# Shaping a nanobody against a Bacillus DUF4315 protein

A phenylalanine juts from a helical surface rich in polar and charged side chains on the target, a DUF4315 family protein from the Bacillus cereus group. The binder is a nanobody (VHH), with three recognition loops called CDR1, CDR2 and CDR3. Nothing here is measured in a lab: every structure and outcome comes from a computer prediction.

Target: MSDRIKKLEEKIANREQRIEKINDNLKDEKSRLEKDKQLLFNLKYSEVFKRLQETGVSPDEALKALDNEVEKNKLKLK

Starting nanobody: QVQLVESGGGLVQVGGSLRLSCVVSGSLFRFFIIGWYRQAPGKRREMVADITSVGVADYAGSVKGRFTISRDNAKKTSYLQMNNVKPEDTGVYYCRLGISPPYWGQGTQVTVSS

The two are predicted to dock like this:
């Protein structure tokens, strides 16, 4: 009886340790994914953002205007 | 027209702490990765830390656990908190805005002494 309990306690501890390792790996992959998204954004949009800076147009307001147009177009499709 | 200005460099004793700041002009700061690089005499400029527009940080192995990068998008400022500094941390520290081609600051000197 005591040996069965100890074996289960060891199995539980081992499984908890593996779950923690998997969670650490998941956190690492999520961080890499976010950095890759940032680098892709950089490749796609650096020139556009530099032109906005040169012309004095706010990137924040330009992005908001695009979001508003997308929402307006969704409503029109109905 | 984007300018990056580092500050907070100076002399710091081994095991000590120092906080660097980088202020970025213009409207591009919050959209791009910001990073800190360093260069010792006779060595190549190396990445120390960078942080994405949404706050995901990455560190060189030699500084992980000792340095912390952060950004404040409202102030257009990045900070590098340097704790438990070592002699090998001596160098000129540059901030970089990771648009293509990137913008660099002029650098701030950090000297670690015993």
């Amino acid at each position: 009886m005591s040996d069965r309990i100890k074996k289960l306690e060891e199995k539980i501890a081992n499984r908890e340790q593996r779950i923690e390792k998997i969670n650490d790996n998941l956190k690492d992959e999520k961080s890499r994914l976010e950095k890759d998204k940032q680098l892709l954004f950089n490749l796609k949009y650096s020139e556009v953002f530099k032109r906005l800076q040169e012309t004095g147009v706010s990137p924040d307001e330009a992005l908001k205007a695009l979001d508003n147009e997308v929402e307006k177009n969704k409503l029109k499709l109905k | 027209q984007v300018q990056l200005v580092e500050s907070g460099g100076g002399l710091v004793q081994v095991g000590g702490s120092l906080r660097l700041s980088c202020v970025v002009s213009g409207s591009l700061f919050r959209f791009f990765i910001i990073g800190w690089y360093r260069q010792a005499p006779g060595k190549r400029r190396e990445m120390v830390a960078d942080i994405t527009s949404v706050g995901v940080a990455d560190y060189a192995g030699s500084v992980k656990g000792r340095f912390t990068i952060s950004r404040d998008n409202a102030k257009k400022t990045s900070y590098l908190q340097m704790n438990n500094v070592k002699p090998e941390d001596t160098g000129v520290y540059y901030c970089r805005l990771g648009i293509s081609p990137p913008y660099w600051g002029q650098g701030t000197q950090v000297t670690v002494s015993s």

Numbering is sequential along each chain rather than following an antibody scheme. The phenylalanine is target F49. All mutations are in the nanobody, and each design is built on and compared with the baseline, the best design so far.

## 1. F31M/V54A/V56Q

In CDR1, F31 packs against target F49, P59 and L63. In CDR2, V54 touches target E34 and V56 touches S31 and E34. What happens when all three change?

The design scores below the baseline and has no reliable pose. Flexible methionine may fill the hydrophobic patch less well than a ring, but the CDR2 changes could also be responsible.

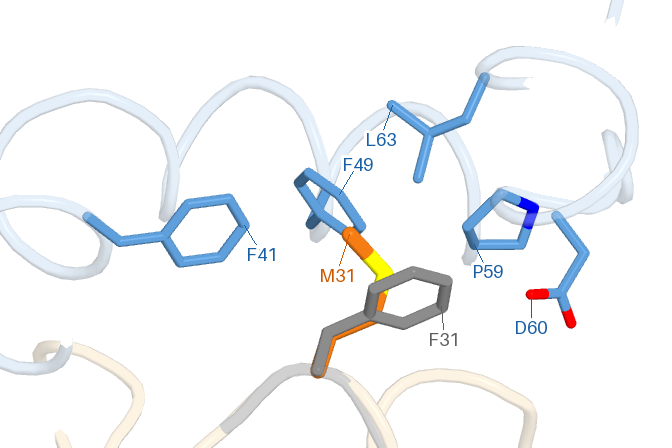
F31M (old side chain gray, new orange) is overlaid on the earlier pose near target F49, P59 and L63 (blue). Each close-up shows one of several predicted models, with close polar atoms joined by dashes; the text counts only contacts that most of the models share.

## 2. L28E

CDR1's L28 rests on target F49 and Q53. Can glutamate take its place?

Predicted binding is weaker, and the model cannot place the nanobody with confidence. A charge is probably a poor substitute for leucine against an aromatic ring.

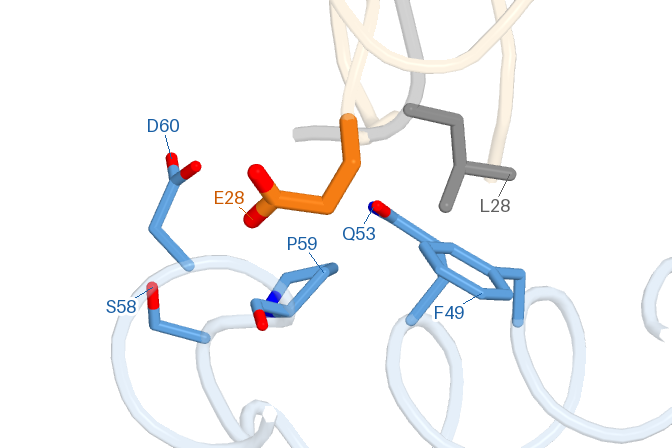
L28E is overlaid on the earlier pose beside target F49 and Q53.

## 3. F32N/I33Y/S100H

F32 packs on target F41, N42, S46 and F49, and I33 on Q38. In CDR3, S100 hydrogen-bonds to target N42, S46 and K50, mostly through its backbone. How does replacing all three fare?

It scores below the baseline, with no dependable pose. Losing the broad packing of F32 is one plausible cause among the three.

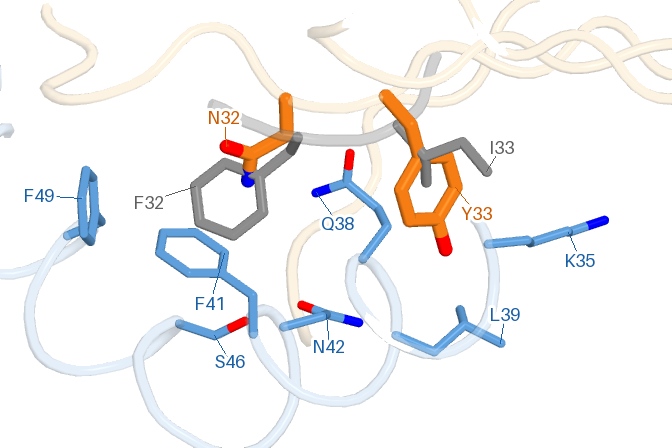
F32N/I33Y is overlaid on the earlier pose near target Q38, F41, N42 and F49.

## 4. F31H

Would histidine, another flat ring, serve where F31 meets target F49, P59 and L63?

The swap weakens predicted binding and leaves the pose uncertain. Histidine is smaller and more polar, so this patch seems to need hydrophobic bulk as well as a ring shape.

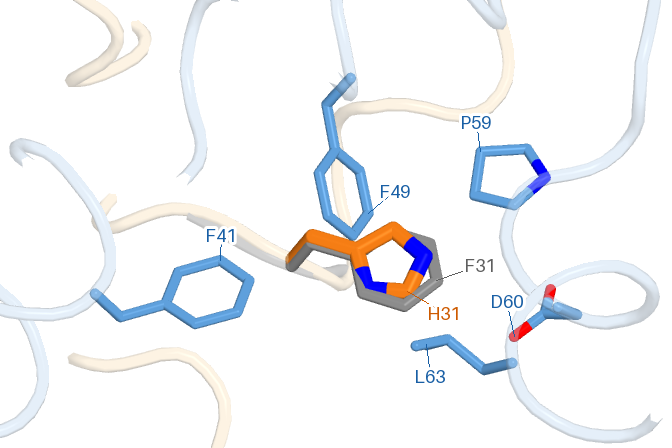
F31H is overlaid on the earlier pose among target F49, P59 and L63.

## 5. S100V

The hydroxyl of S100 bonds to target N42, and its backbone to N42, S46 and K50. What does valine do here?

Predicted binding is stronger, and S100V joins the baseline. V100 packs on N42 and keeps the backbone bonds to S46 and K50. Packing may be worth more here than an exposed hydrogen bond that competes with water.

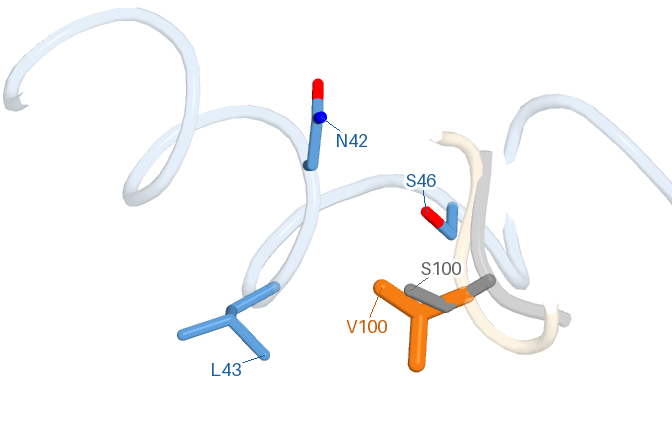
S100V is shown with target N42, L43 and S46.

## 6. V54S/D58N/V100F

V54 touches target E34, CDR2's D58 forms a salt bridge with target K35, and V100 packs on target N42. What follows from two neutral polar residues and a large ring?

This combination scores below the baseline. No trustworthy pose emerges, so the contacts cannot single out a cause.

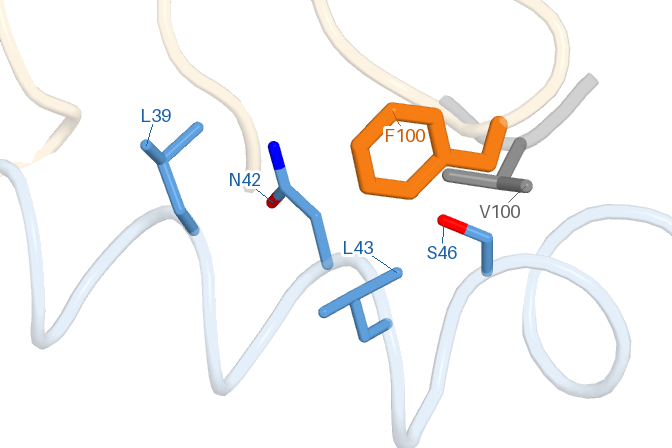
V100F is shown with target L39, N42, L43 and S46.

## 7. G26L/I99N

CDR1's G26 only grazes target Q53, while CDR3's I99 packs on target S46 and K50. How do added bulk at one and polarity at the other play out?

Predicted binding is far weaker, with no settled pose. Leucine may restrict a loop that relies on glycine's flexibility, or this arrangement of CDR3 may need isoleucine's packing.

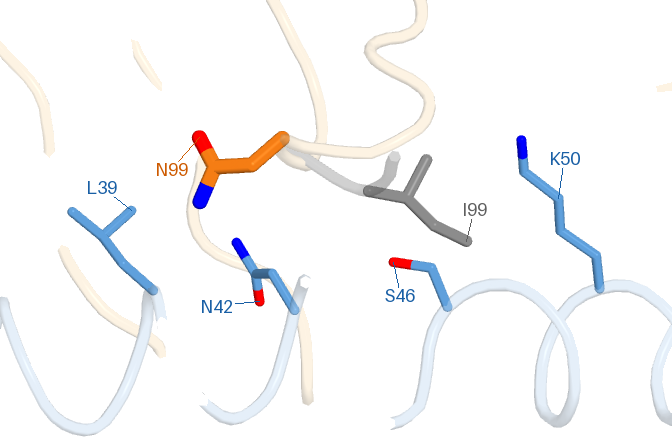
I99N is overlaid on the earlier pose near target S46 and K50.

## 8. T52I

CDR2's T52 lies against target K35 and Q38. Does a larger, nonpolar side chain matter?

The design scores about level with the baseline and is not kept. I52 also reaches target E34, and S27 gains a hydrogen bond to target Q53. However, I33 loses target K35 and Q38, and V56 loses E34, so gains and losses may cancel.

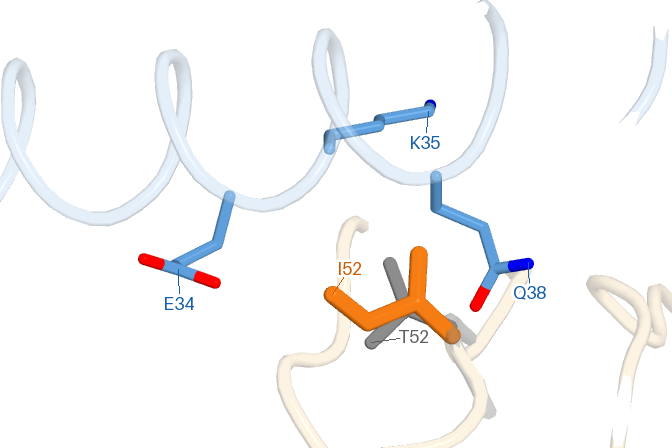
T52I is shown with target E34, K35 and Q38.

## 9. D58N/G98D/V100F

D58 pairs with target K35, the backbone of CDR3's G98 bonds to target N42, and V100 packs on N42. What does this trio of mutations do?

Predicted binding is essentially unchanged, so the baseline stands. N58 bonds to the backbone of target S31 and R32, and F100 spreads over target N42, L43, S46 and K50. These gains may be offset as D98 only brushes target L39, the salt bridge at 58 disappears, and L28 and F32 lose target F49 and F41, respectively.

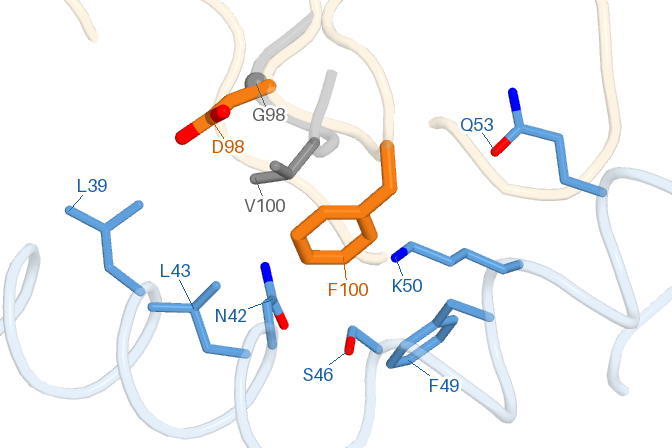
V100F and G98D are shown near target L39, N42, L43 and S46, with the old binder overlaid on the new pose.

## 10. F31P/D58E/Y103Q

F31 packs on target F41, F49 and P59, and its backbone bonds to Q38. D58 pairs with target K35, and CDR3's Y103 leans on target K50. Can proline, glutamate and glutamine stand in?

The design scores far below the baseline and lacks a credible pose. Proline is a likely contributor, since it removes the aromatic ring and constrains the backbone, though its effect is not isolated.

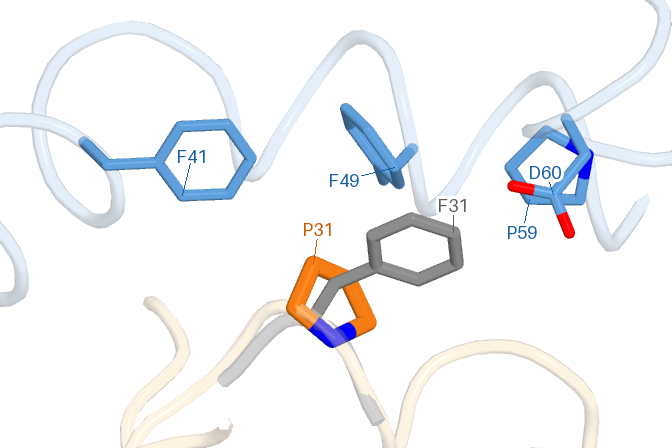
F31P is overlaid on the earlier pose near target F41, F49 and P59.

## 11. F31K/S53Y/V100H

F31 covers the patch around target F49, CDR2's S53 hydrogen-bonds to target Q38 through backbone and side chain, and V100 touches target N42. What comes of lysine, tyrosine and histidine?

Predicted binding weakens, and the placement is unreliable. Lysine would bring charge to a hydrophobic patch, and tyrosine may be too large for serine's close fit.

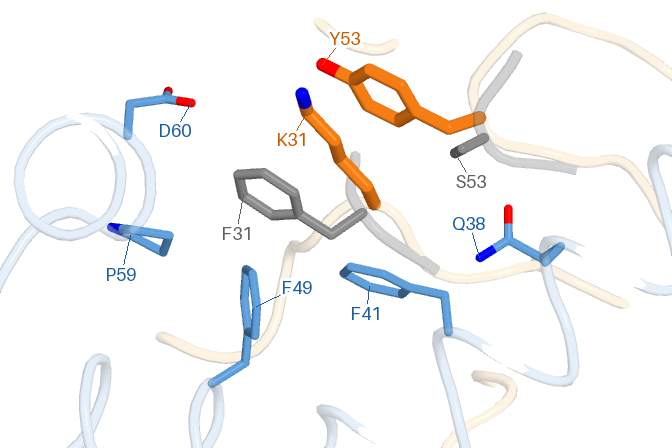
F31K/S53Y is overlaid on the earlier pose near target Q38, F41 and F49.

## 12. D58N/I99G/V100F

D58 pairs with target K35, I99 packs on target S46 and K50, and V100 on target N42. What if D58N and V100F are combined with a glycine at 99?

This design scores above the baseline and replaces it. The pose shifts: F100 packs on target N42, L43, S46 and F49, and its backbone bonds to Q53, which G99 scarcely touches. N58 bonds to the backbone of target S31, while L28 leaves target F49 for L52 and P59.

Designs 6 and 9 carry the same N58 and F100 without a gain, so context matters. Glycine may let CDR3 bend to seat the ring.

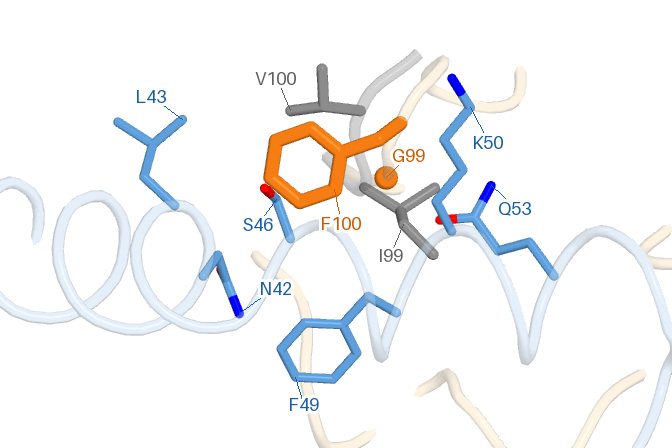
V100F and I99G are shown near target L43, S46, F49 and Q53, with the old binder overlaid on the new pose.

## 13. V54S/G98E

In this pose, neither V54 nor G98 has a lasting contact with the target. Does making them polar have an effect?

Predicted binding strengthens, and both mutations are carried forward. Neither new residue holds a steady contact, so the cause is unclear and may be indirect. In CDR1, S27 now bonds to the backbone of target V57, R30 packs on target P59 and F31 reaches target A62, although some other packing is lost.

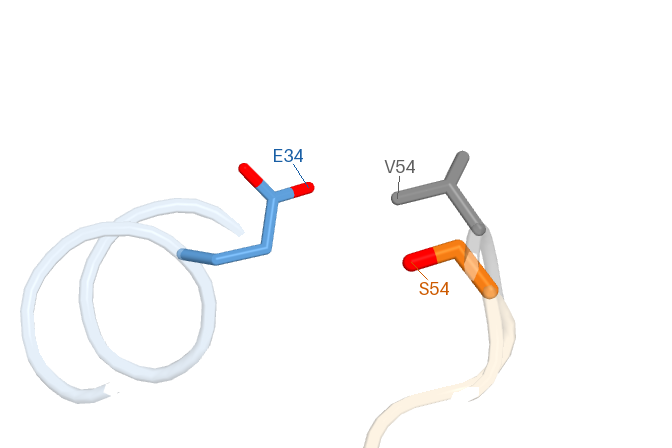
V54S is shown with target E34.

## 14. S27R

CDR1's S27 hydrogen-bonds to the backbone of V57 in a target loop. What would a long, positive side chain do?

The result scores below the baseline. R27 forms a salt bridge with target E61, but R30 loses target P59 and F31 loses target A62 and L66. The exposed ion pair apparently does not repay the lost backbone bond and packing.

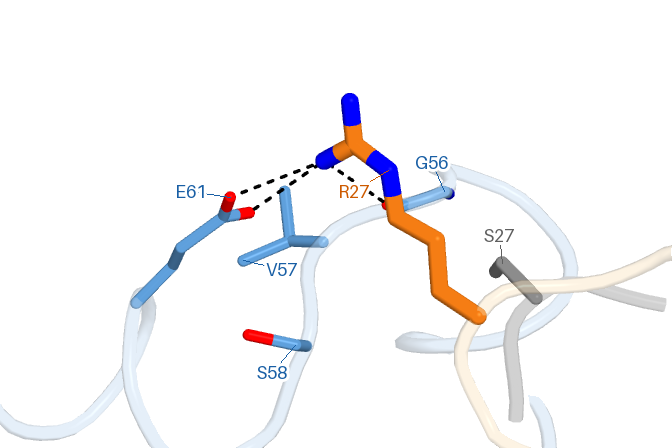
S27R is shown with target V57, S58 and E61.

## 15. F31N/F100L

F31 packs on target F49, P59, A62 and L66, and F100 on target N42, L43, S46, F49 and K50. How does the design fare with smaller residues at both?

Predicted binding is far weaker, and no convincing pose remains. Both rings touch target F49, so removing them together probably strips the core of the interface.

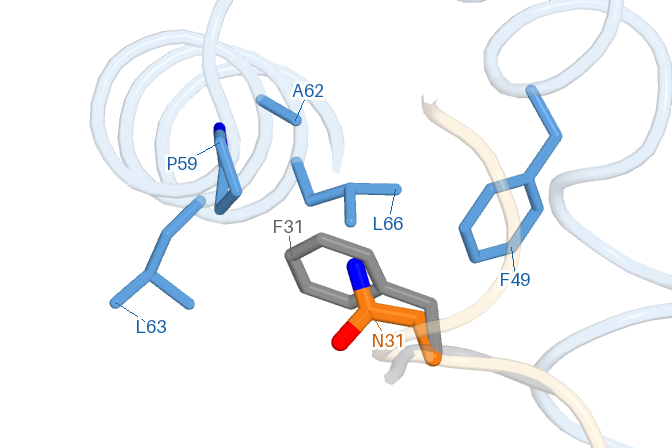
F31N is overlaid on the earlier pose near target F49, P59, A62 and L66.

## 16. T52I/G99N/Y103S

T52 packs on target K35, G99 has no stable contact, and Y103 just brushes target Q53. What do isoleucine, asparagine and serine bring?

The design scores above the baseline, and all three are kept. I52 packs on target E34 and K35 while V56 loses E34, and S103 makes no steady contact. Target Q53 gains a hydrogen bond from N99, a backbone bond from F100 and packing from F32.

That cluster may explain the gain, particularly as T52I alone is neutral in design 8. Asparagine at 99 also appears in the much lower-scoring design 7, but with G26L and before the pose shift.

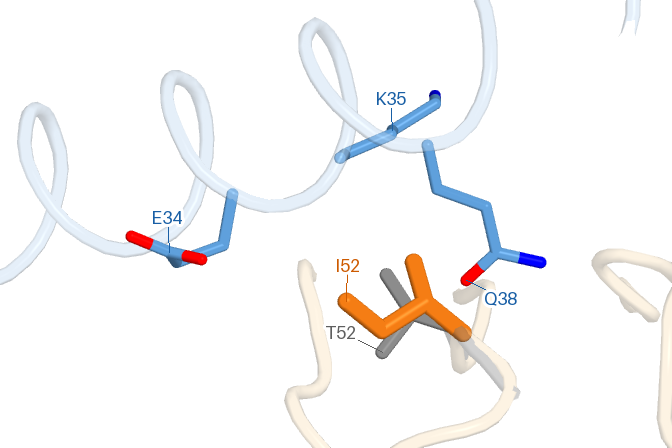
T52I is shown with target E34, K35 and Q38.

## 17. S54G/F100V

S54 lightly touches target Q38. F100 lies along the target helix from N42 to K50, with a backbone bond to Q53. What happens with glycine at 54 and valine back at 100?

The pair scores far below the baseline, without a reliable pose. Valine improves on serine in the starting pose but probably cannot fill the ring's space in this one. Glycine may also loosen CDR2.

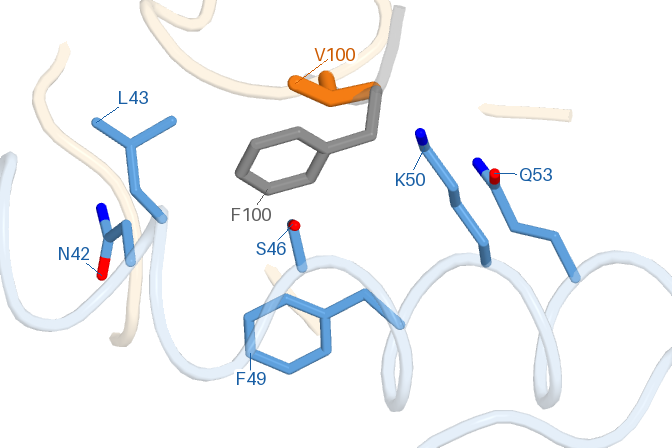
F100V is shown with target N42, L43, S46, F49 and K50.

## 18. S27Y/D50K/S53G

S27 bonds to the backbone of target V57, CDR2's D50 forms a salt bridge with target K35, and S53 bonds to target Q38. What is the effect of changing all three?

Predicted binding falls far short of the baseline, and the pose is uncertain. Each mutation alters a polar contact, and K50 on the nanobody would likely repel target K35. Their separate shares are unknown.

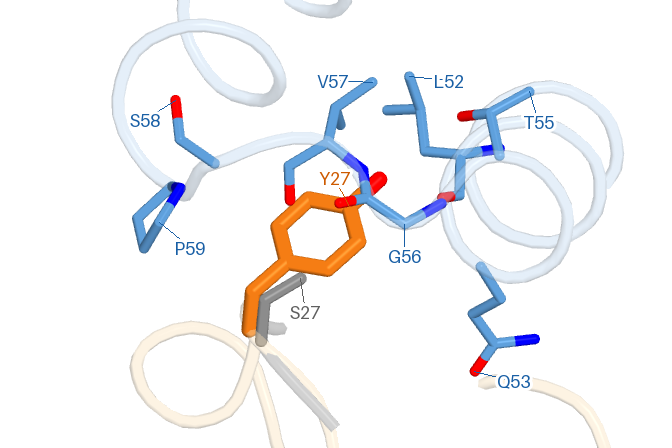
S27Y is overlaid on the earlier pose near target G56, V57 and S58.

## What the predictions favor

The best overall is design 16, which carries T52I/V54S/D58N/G98E/I99N/S100F/Y103S relative to the start. It scores far above the starting nanobody, and its interface is predicted with confidence.

Final nanobody: QVQLVESGGGLVQVGGSLRLSCVVSGSLFRFFIIGWYRQAPGKRREMVADIISSGVANYAGSVKGRFTISRDNAKKTSYLQMNNVKPEDTGVYYCRLENFPPSWGQGTQVTVSS

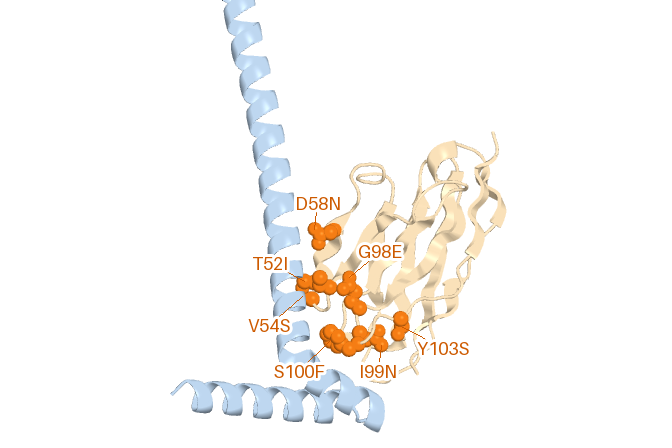
The final complex has the target in pale blue, the binder in pale orange and the side chains that differ from the start as orange spheres.

The predictions favor large hydrophobic side chains around target F49. Nanobody F31 covers it along with P59, A62, L63 and L66, while F32 adds a second ring and F100 a third that extends along the helix to N42. L28 supplies nonpolar packing on neighboring target L52 and Q53.

Around this core they favor compact hydrogen-bonding residues: S27 to the target's V57 backbone, S53 to Q38, N58 to the S31 and R32 backbone, and N99 to Q53. I52 packs on target E34 and K35. Complementary charges pair nanobody D50 with target K35, R30 with D60 and framework K64 with D28, though none of these pairs is tested alone.

They disfavor a polar ring at 31, an acid at 28 and arginine at 27, even when it makes a salt bridge. On the less direct evidence of combined mutations, also avoid any other replacement of F31, shrinking F32 or F100, and a positive charge facing target K35.